The binder covers a patch where a helix meets neighboring strands and loops on a putative Se/S carrier protein-like domain-containing protein from Ruminococcus.

Target sequence: MTTTIAMPSLTHAMKGQKVLQAAGYHTQVHKTKQGNAQGCGYSLQVQAGAASVLRLLEQSAVPFLSYTEE

Starting design, a 94-residue minibinder: SLNKYYLVYIFAVKKIKDKKGNVLEEIEEAFSVDVPKSKTLDFIRSILAFAKKNDIEVDFAIEGSPPLKFQKEVYAAVLKEGWKLSEVNVEFMN

All structures here are modeled, and every verdict on binding is a prediction drawn from them, not a measurement. Mutations are always in the binder. Each mutant is made from and compared with the baseline, the best design so far.

## Mutant 1

Problem: What does Glu28Gln + Phe60Leu + Glu91Gln do to the starting design?

Solution: It is predicted to be severely damaging, with no reliable placement on the target. In the baseline, Glu28 hydrogen-bonds to target His30 and the Lys31 backbone, Phe60 grazes target Leu10, and Glu91 hydrogen-bonds to the backbone of target Leu10 and Thr11. No single mutation can be blamed.

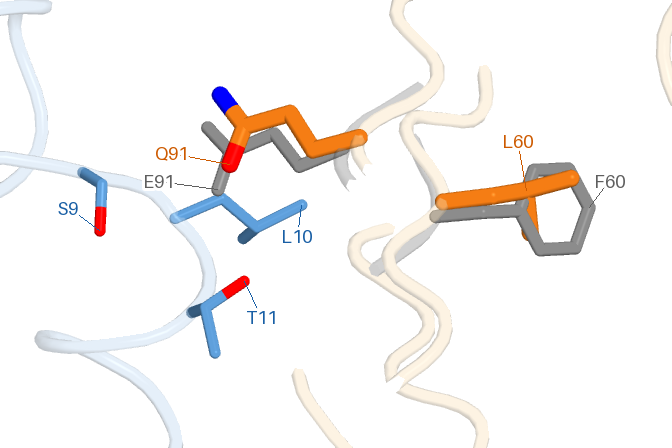
Glu91Gln and Phe60Leu near target Ser9, Leu10 and Thr11, with old side chains gray, new ones orange and target residues blue. Only one of the repeated predictions is pictured each time, with dashes for its possible hydrogen bonds; the discussion ignores those that don't recur across predictions.

## Mutant 2

Problem: How does Phe11Met + Glu91Tyr, on the first and fourth strands, compare?

Solution: It scores below the baseline. Met11 keeps the phenylalanine's contacts and adds target Tyr42. Tyr91, however, gives up the glutamate's hydrogen bonds and only brushes that same tyrosine, which loses its bond to binder Asn89. The lost bonds are the likelier cause.

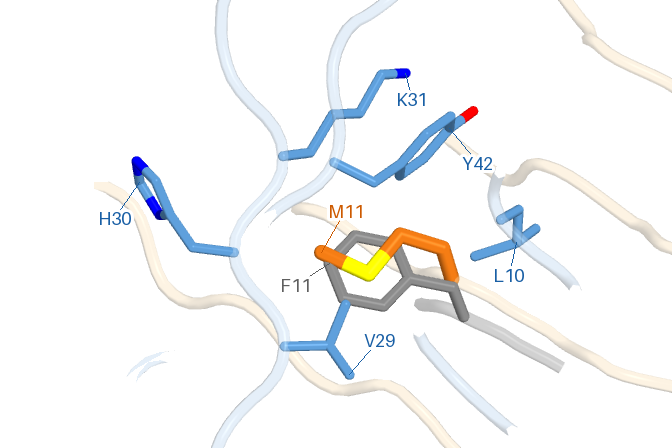
Phe11Met with target Leu10, Val29, His30, Lys31 and Tyr42.

## Mutant 3

Problem: What follows from Tyr9Asn + Asn89Asp + Glu91Tyr?

Solution: The binder is far less likely to bind, by the model, and its position becomes uncertain. Tyr9 had rested against target Met14 and Lys15, and Asn89 had bonded to target Tyr42. Replacing Glu91 is common to every mutant so far, which makes it a suspect.

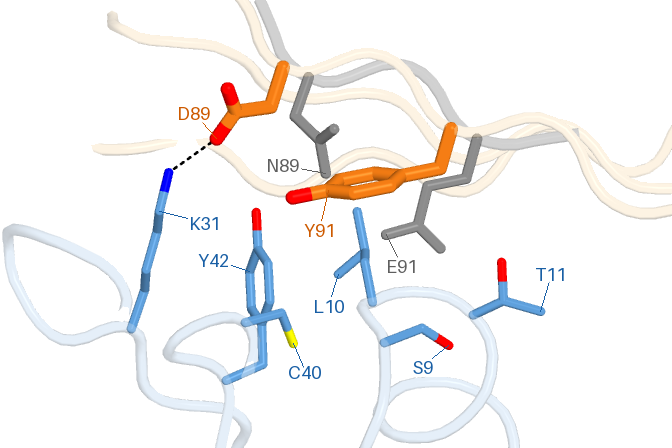
Glu91Tyr and Asn89Asp near target Ser9, Leu10, Thr11 and Tyr42.

## Mutant 4

Problem: Does Phe31Lys, on the second strand, matter?

Solution: It is predicted to be tolerated, and the baseline stays. Both side chains only skim target Met14, so there is probably little to lose or gain.

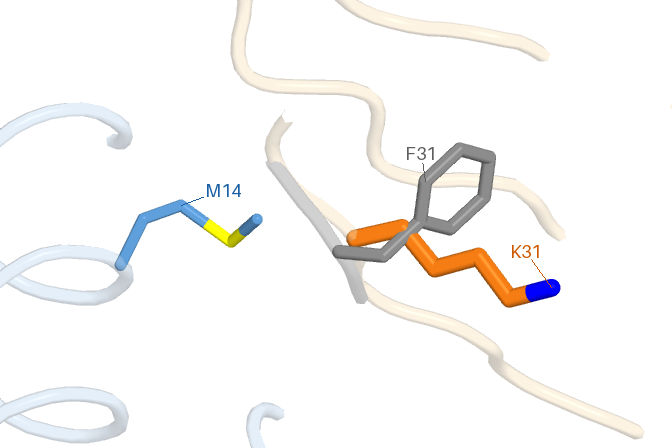
Phe31Lys beside target Met14.

## Mutant 5

Problem: What about Ala30Glu, one position earlier?

Solution: Predicted affinity is about unchanged, so the alanine stays. Glu30 still lies against target Met14 and Val29, and adds hydrogen bonds to target Gln17 and the Val29 backbone. Binder Tyr9 loses contact with target Lys15. The cost of stripping water from a carboxylate may offset the new bonds.

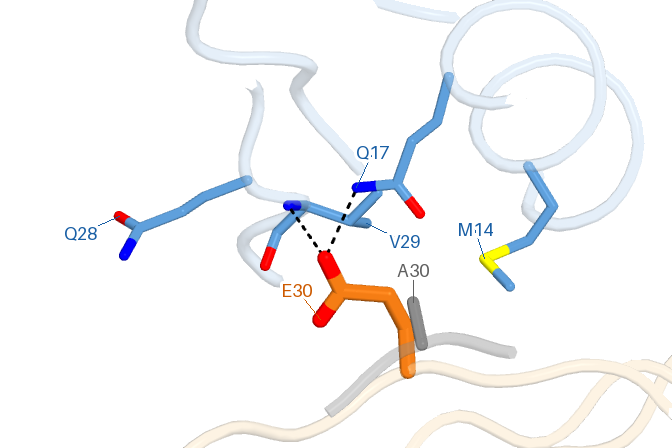
Ala30Glu with target Met14, Gln17 and Val29.

## Mutant 6

Problem: How does Phe11Met fare alone?

Solution: It scores above the starting design and becomes the baseline. Like the ring, methionine nestles against target Leu10, Val29, His30 and Lys31, and its flexible chain may fit them better. Target Lys31 also gains contact with binder Val13 and a salt bridge with binder Glu57, while binder Tyr9 leaves target Lys15. This points to Glu91Tyr as the liability in mutant 2.

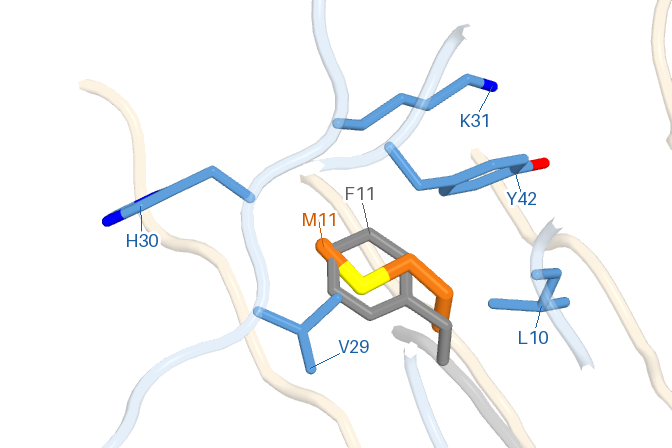
Phe11Met among target Leu10, Val29, His30, Lys31 and Tyr42.

## Mutant 7

Problem: What is the effect of Phe31Met + Asp59Glu + Phe60Ile?

Solution: The result is a far poorer predicted binder that the model cannot place with confidence. Both phenylalanines were marginal to the interface, whereas Asp59 formed a salt bridge with target Lys31 and a hydrogen bond with target Tyr42. Glutamate keeps the charge but may be too long, although the other mutations could also contribute.

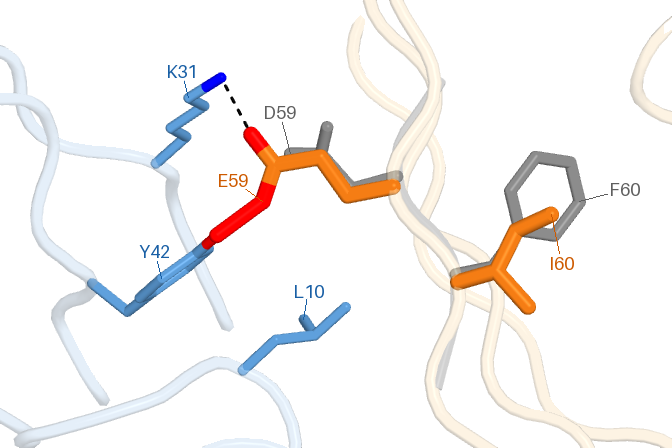
Asp59Glu and Phe60Ile near target Leu10, Lys31 and Tyr42.

## Mutant 8

Problem: How does the first strand respond to Val13Arg?

Solution: Predicted affinity is lower. Arginine touches target Lys31 as valine did, but brings a positive charge close to it, and that lysine's salt bridge with binder Glu57 disappears. Repulsion is the likely explanation.

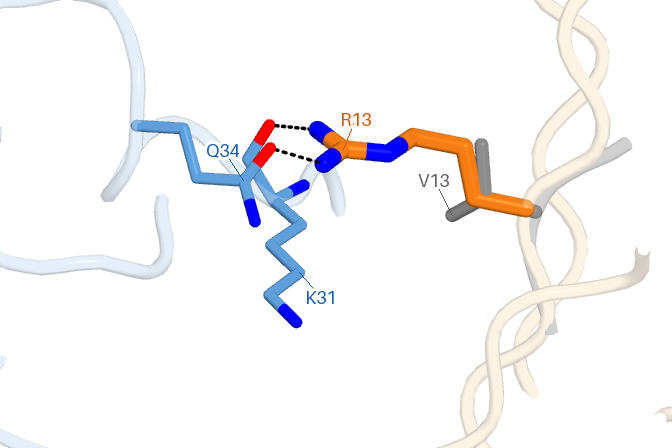
Val13Arg near target Lys31 and Gln34.

## Mutant 9

Problem: Where does Tyr9Trp + Ser86Gln rank?

Solution: It scores below the baseline. Trp9 touches target Met14 just as tyrosine did, and loop position 86 has no lasting target contact either way. Binder Ala30 loses target Met14, and the bridge from binder Glu57 to target Lys31 goes. The larger ring may crowd the interface, but it is not tested alone.

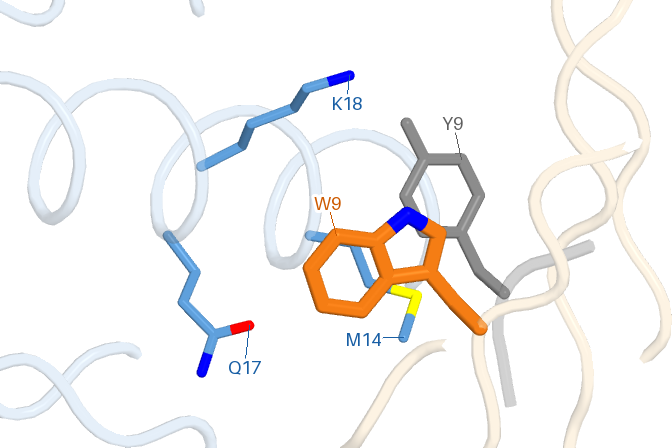
Tyr9Trp with target Met14, Gln17 and Lys18.

## Mutant 10

Problem: What happens with Tyr9Asn + Glu28Gln?

Solution: The pair is predicted to be advantageous and joins the baseline. The smaller Asn9 still reaches target Met14. Gln28 keeps the hydrogen bond to target His30, and also lies against target Lys31 and bonds to its backbone. Binder Met11 gains target Tyr42 and binder Glu63 gains target Thr11, though the Glu57 bridge is lost.

The smaller residue may let the sheet settle closer, but the credit cannot be divided. Both mutations appeared earlier alongside Glu91 replacements, which deepens the suspicion on that position.

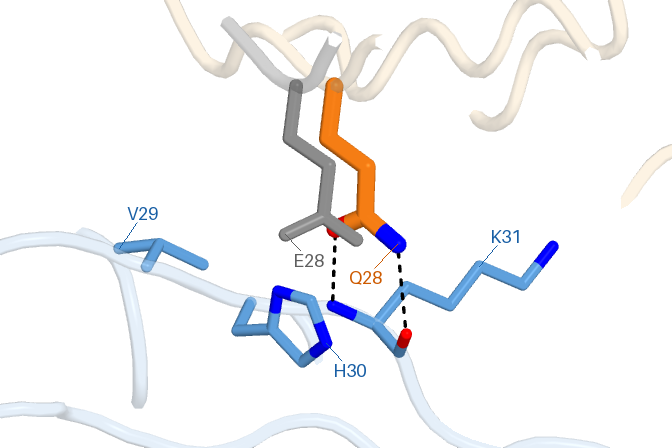
Glu28Gln with target Val29, His30 and Lys31.

## Mutant 11

Problem: What does the model make of Asp59Asn + Glu63Gly + Asn89Phe?

Solution: Predicted affinity is much lower. Neutral Asn59 loses the salt bridge to target Lys31, Gly63 loses the one to target Lys15, and neither Asn59 nor Phe89 hydrogen-bonds to target Tyr42. Binder Glu91 also loses its bond to the target Leu10 backbone. The Glu57 bridge returns, but apparently cannot make up for so much lost polar pairing.

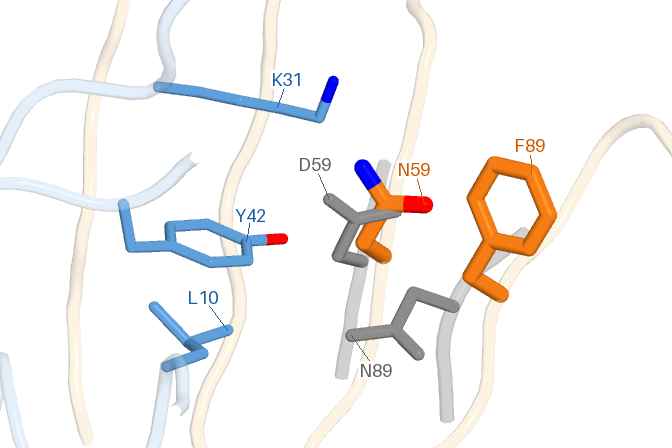
Asp59Asn and Asn89Phe near target Leu10, Lys31 and Tyr42.

## Mutant 12

Problem: And Phe60Leu + Glu63Arg + Asn89Glu?

Solution: This mutant scores level with the baseline and is not kept. Arg63 still touches target Thr11 but cannot pair with Lys15, Glu89 no longer bonds to target Tyr42, and Leu60 remains peripheral. New contacts, including binder Met93 with target His12, may compensate. The polar links at 63 and 89 thus look dispensable, hinting that Asp59 mattered most in mutant 11.

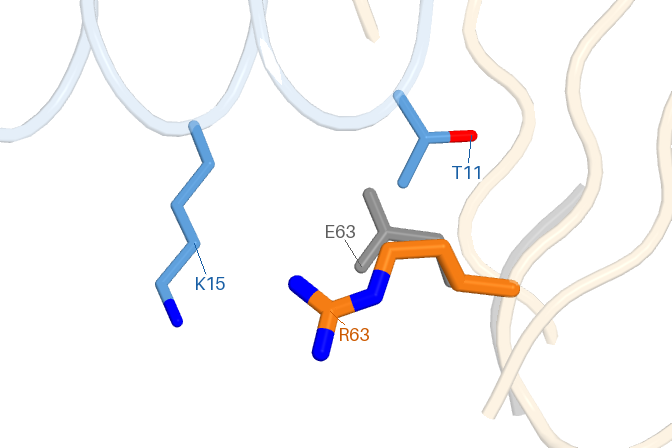
Glu63Arg beside target Thr11 and Lys15.

## Mutant 13

Problem: Does Phe31Glu + Ala76Lys + Met93Glu shift the prediction?

Solution: The set is predicted to be tolerated, leaving the baseline in place. Position 31 still only grazes target Met14, position 76 sits on a helix without steady target contact, and Glu93 leans on target Thr11 as methionine did. These sites seem permissive.

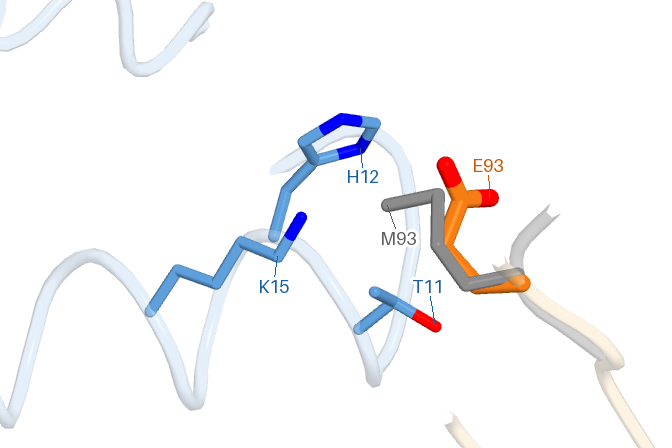
Met93Glu near target Thr11, His12 and Lys15.

## Mutant 14

Problem: How does Ala61Gly + Glu63Asp + Leu79Glu perform?

Solution: It is more likely to bind, by the model, and all three mutations carry forward. Gly61 has only slight contact with target Leu10 and Thr11, where alanine sat snugly. The shorter Asp63 keeps the Thr11 contact and the salt bridge to target Lys15, and helix position 79 makes no steady contact. Binder Asn9 gains target Leu10, and binder Met93 gains target His12. Trimming the third strand may allow a closer fit, though no mutation is isolated.

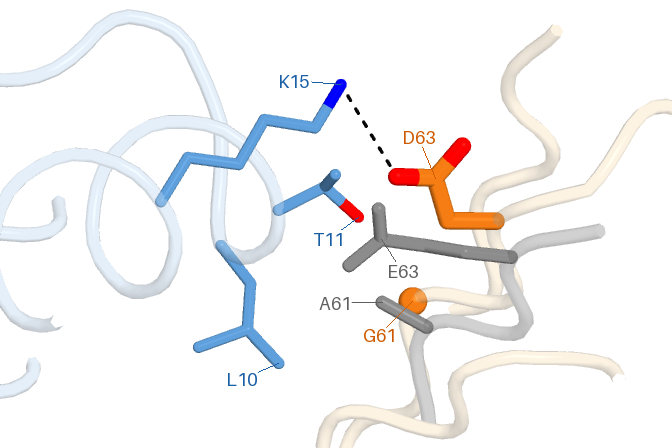
Glu63Asp and Ala61Gly with target Leu10, Thr11 and Lys15.

## Mutant 15

Problem: What comes of Gln28Met + Asp59Trp + Glu91Gln?

Solution: The binder scores far below the baseline, and no dependable complex emerges. Methionine cannot reproduce Gln28's hydrogen bonds, bulky tryptophan cannot form a salt bridge with target Lys31, and glutamine removes the charge beside the backbone of target Leu10 and Thr11. Any of these could contribute.

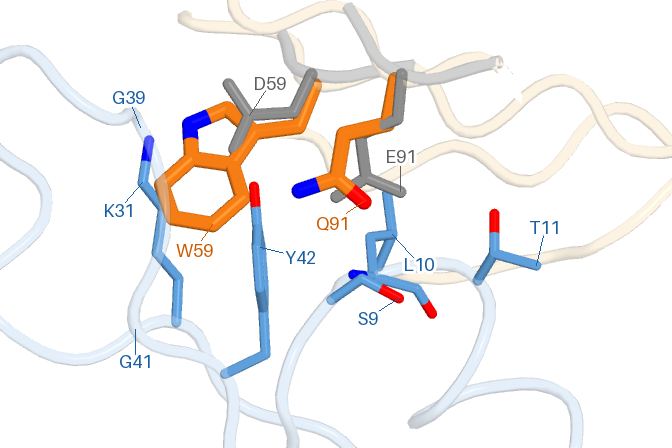
Glu91Gln and Asp59Trp, laid onto the earlier design's pose, near target Leu10, Thr11, Lys31 and Tyr42.

## Mutant 16

Problem: What does Glu91Tyr do alone?

Solution: It makes a much poorer predicted binder. Tyrosine lies against target Ser9, Leu10 and Tyr42 but loses the backbone hydrogen bonds to Leu10 and Thr11, and binder Asn89 lets go of target Tyr42. Those backbone groups begin a helix, where exposed NH groups suit a carboxylate. Glu91 probably caps this helix, which fits the predicted loss in every mutant that replaces it.

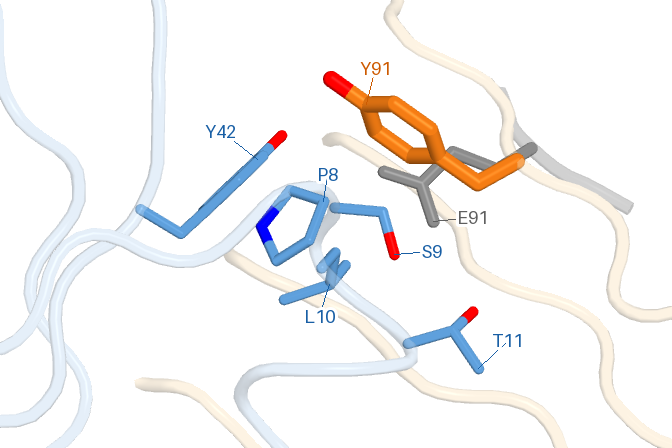
Glu91Tyr with target Ser9, Leu10, Thr11 and Tyr42.

## What the target wants

The best design is mutant 14, which carries Tyr9Asn + Phe11Met + Glu28Gln + Ala61Gly + Glu63Asp + Leu79Glu. It scores far above the start, with a confidently modeled interface.

Final sequence: SLNKYYLVNIMAVKKIKDKKGNVLEEIQEAFSVDVPKSKTLDFIRSILAFAKKNDIEVDFGIDGSPPLKFQKEVYAAVEKEGWKLSEVNVEFMN

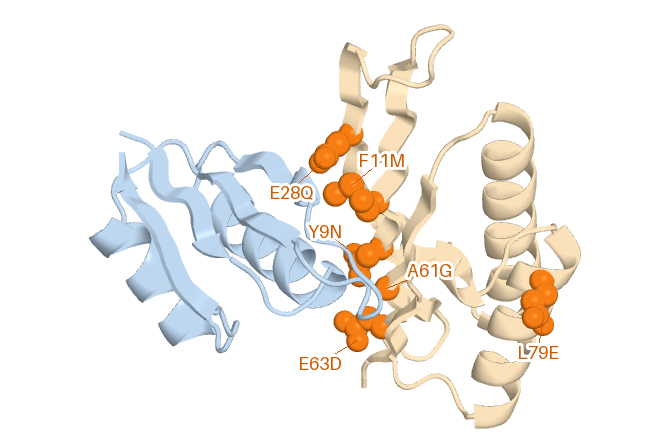
The final complex, with the target pale blue, the binder pale orange and side chains that differ from the start as orange spheres.

The predictions favor two acidic anchors on the binder: Glu91 against the backbone of target Leu10 and Thr11, and Asp59 pairing with target Lys31 and Tyr42, though Asp59 is only ever changed in combination. They also favor flexible, hydrophobic Met11 against target Leu10 and the Val29 to Lys31 stretch.

Around these, the favored combinations put a hydrogen-bonding Gln28 by target His30 and small side chains, Asn9, Gly61 and Asp63, along the target helix. Binder positions 30, 31, 76, 89 and 93 appear more forgiving. The predictions argue against replacing either anchor, placing a positive charge at position 13 beside target Lys31 and, less certainly, adding bulk at position 9.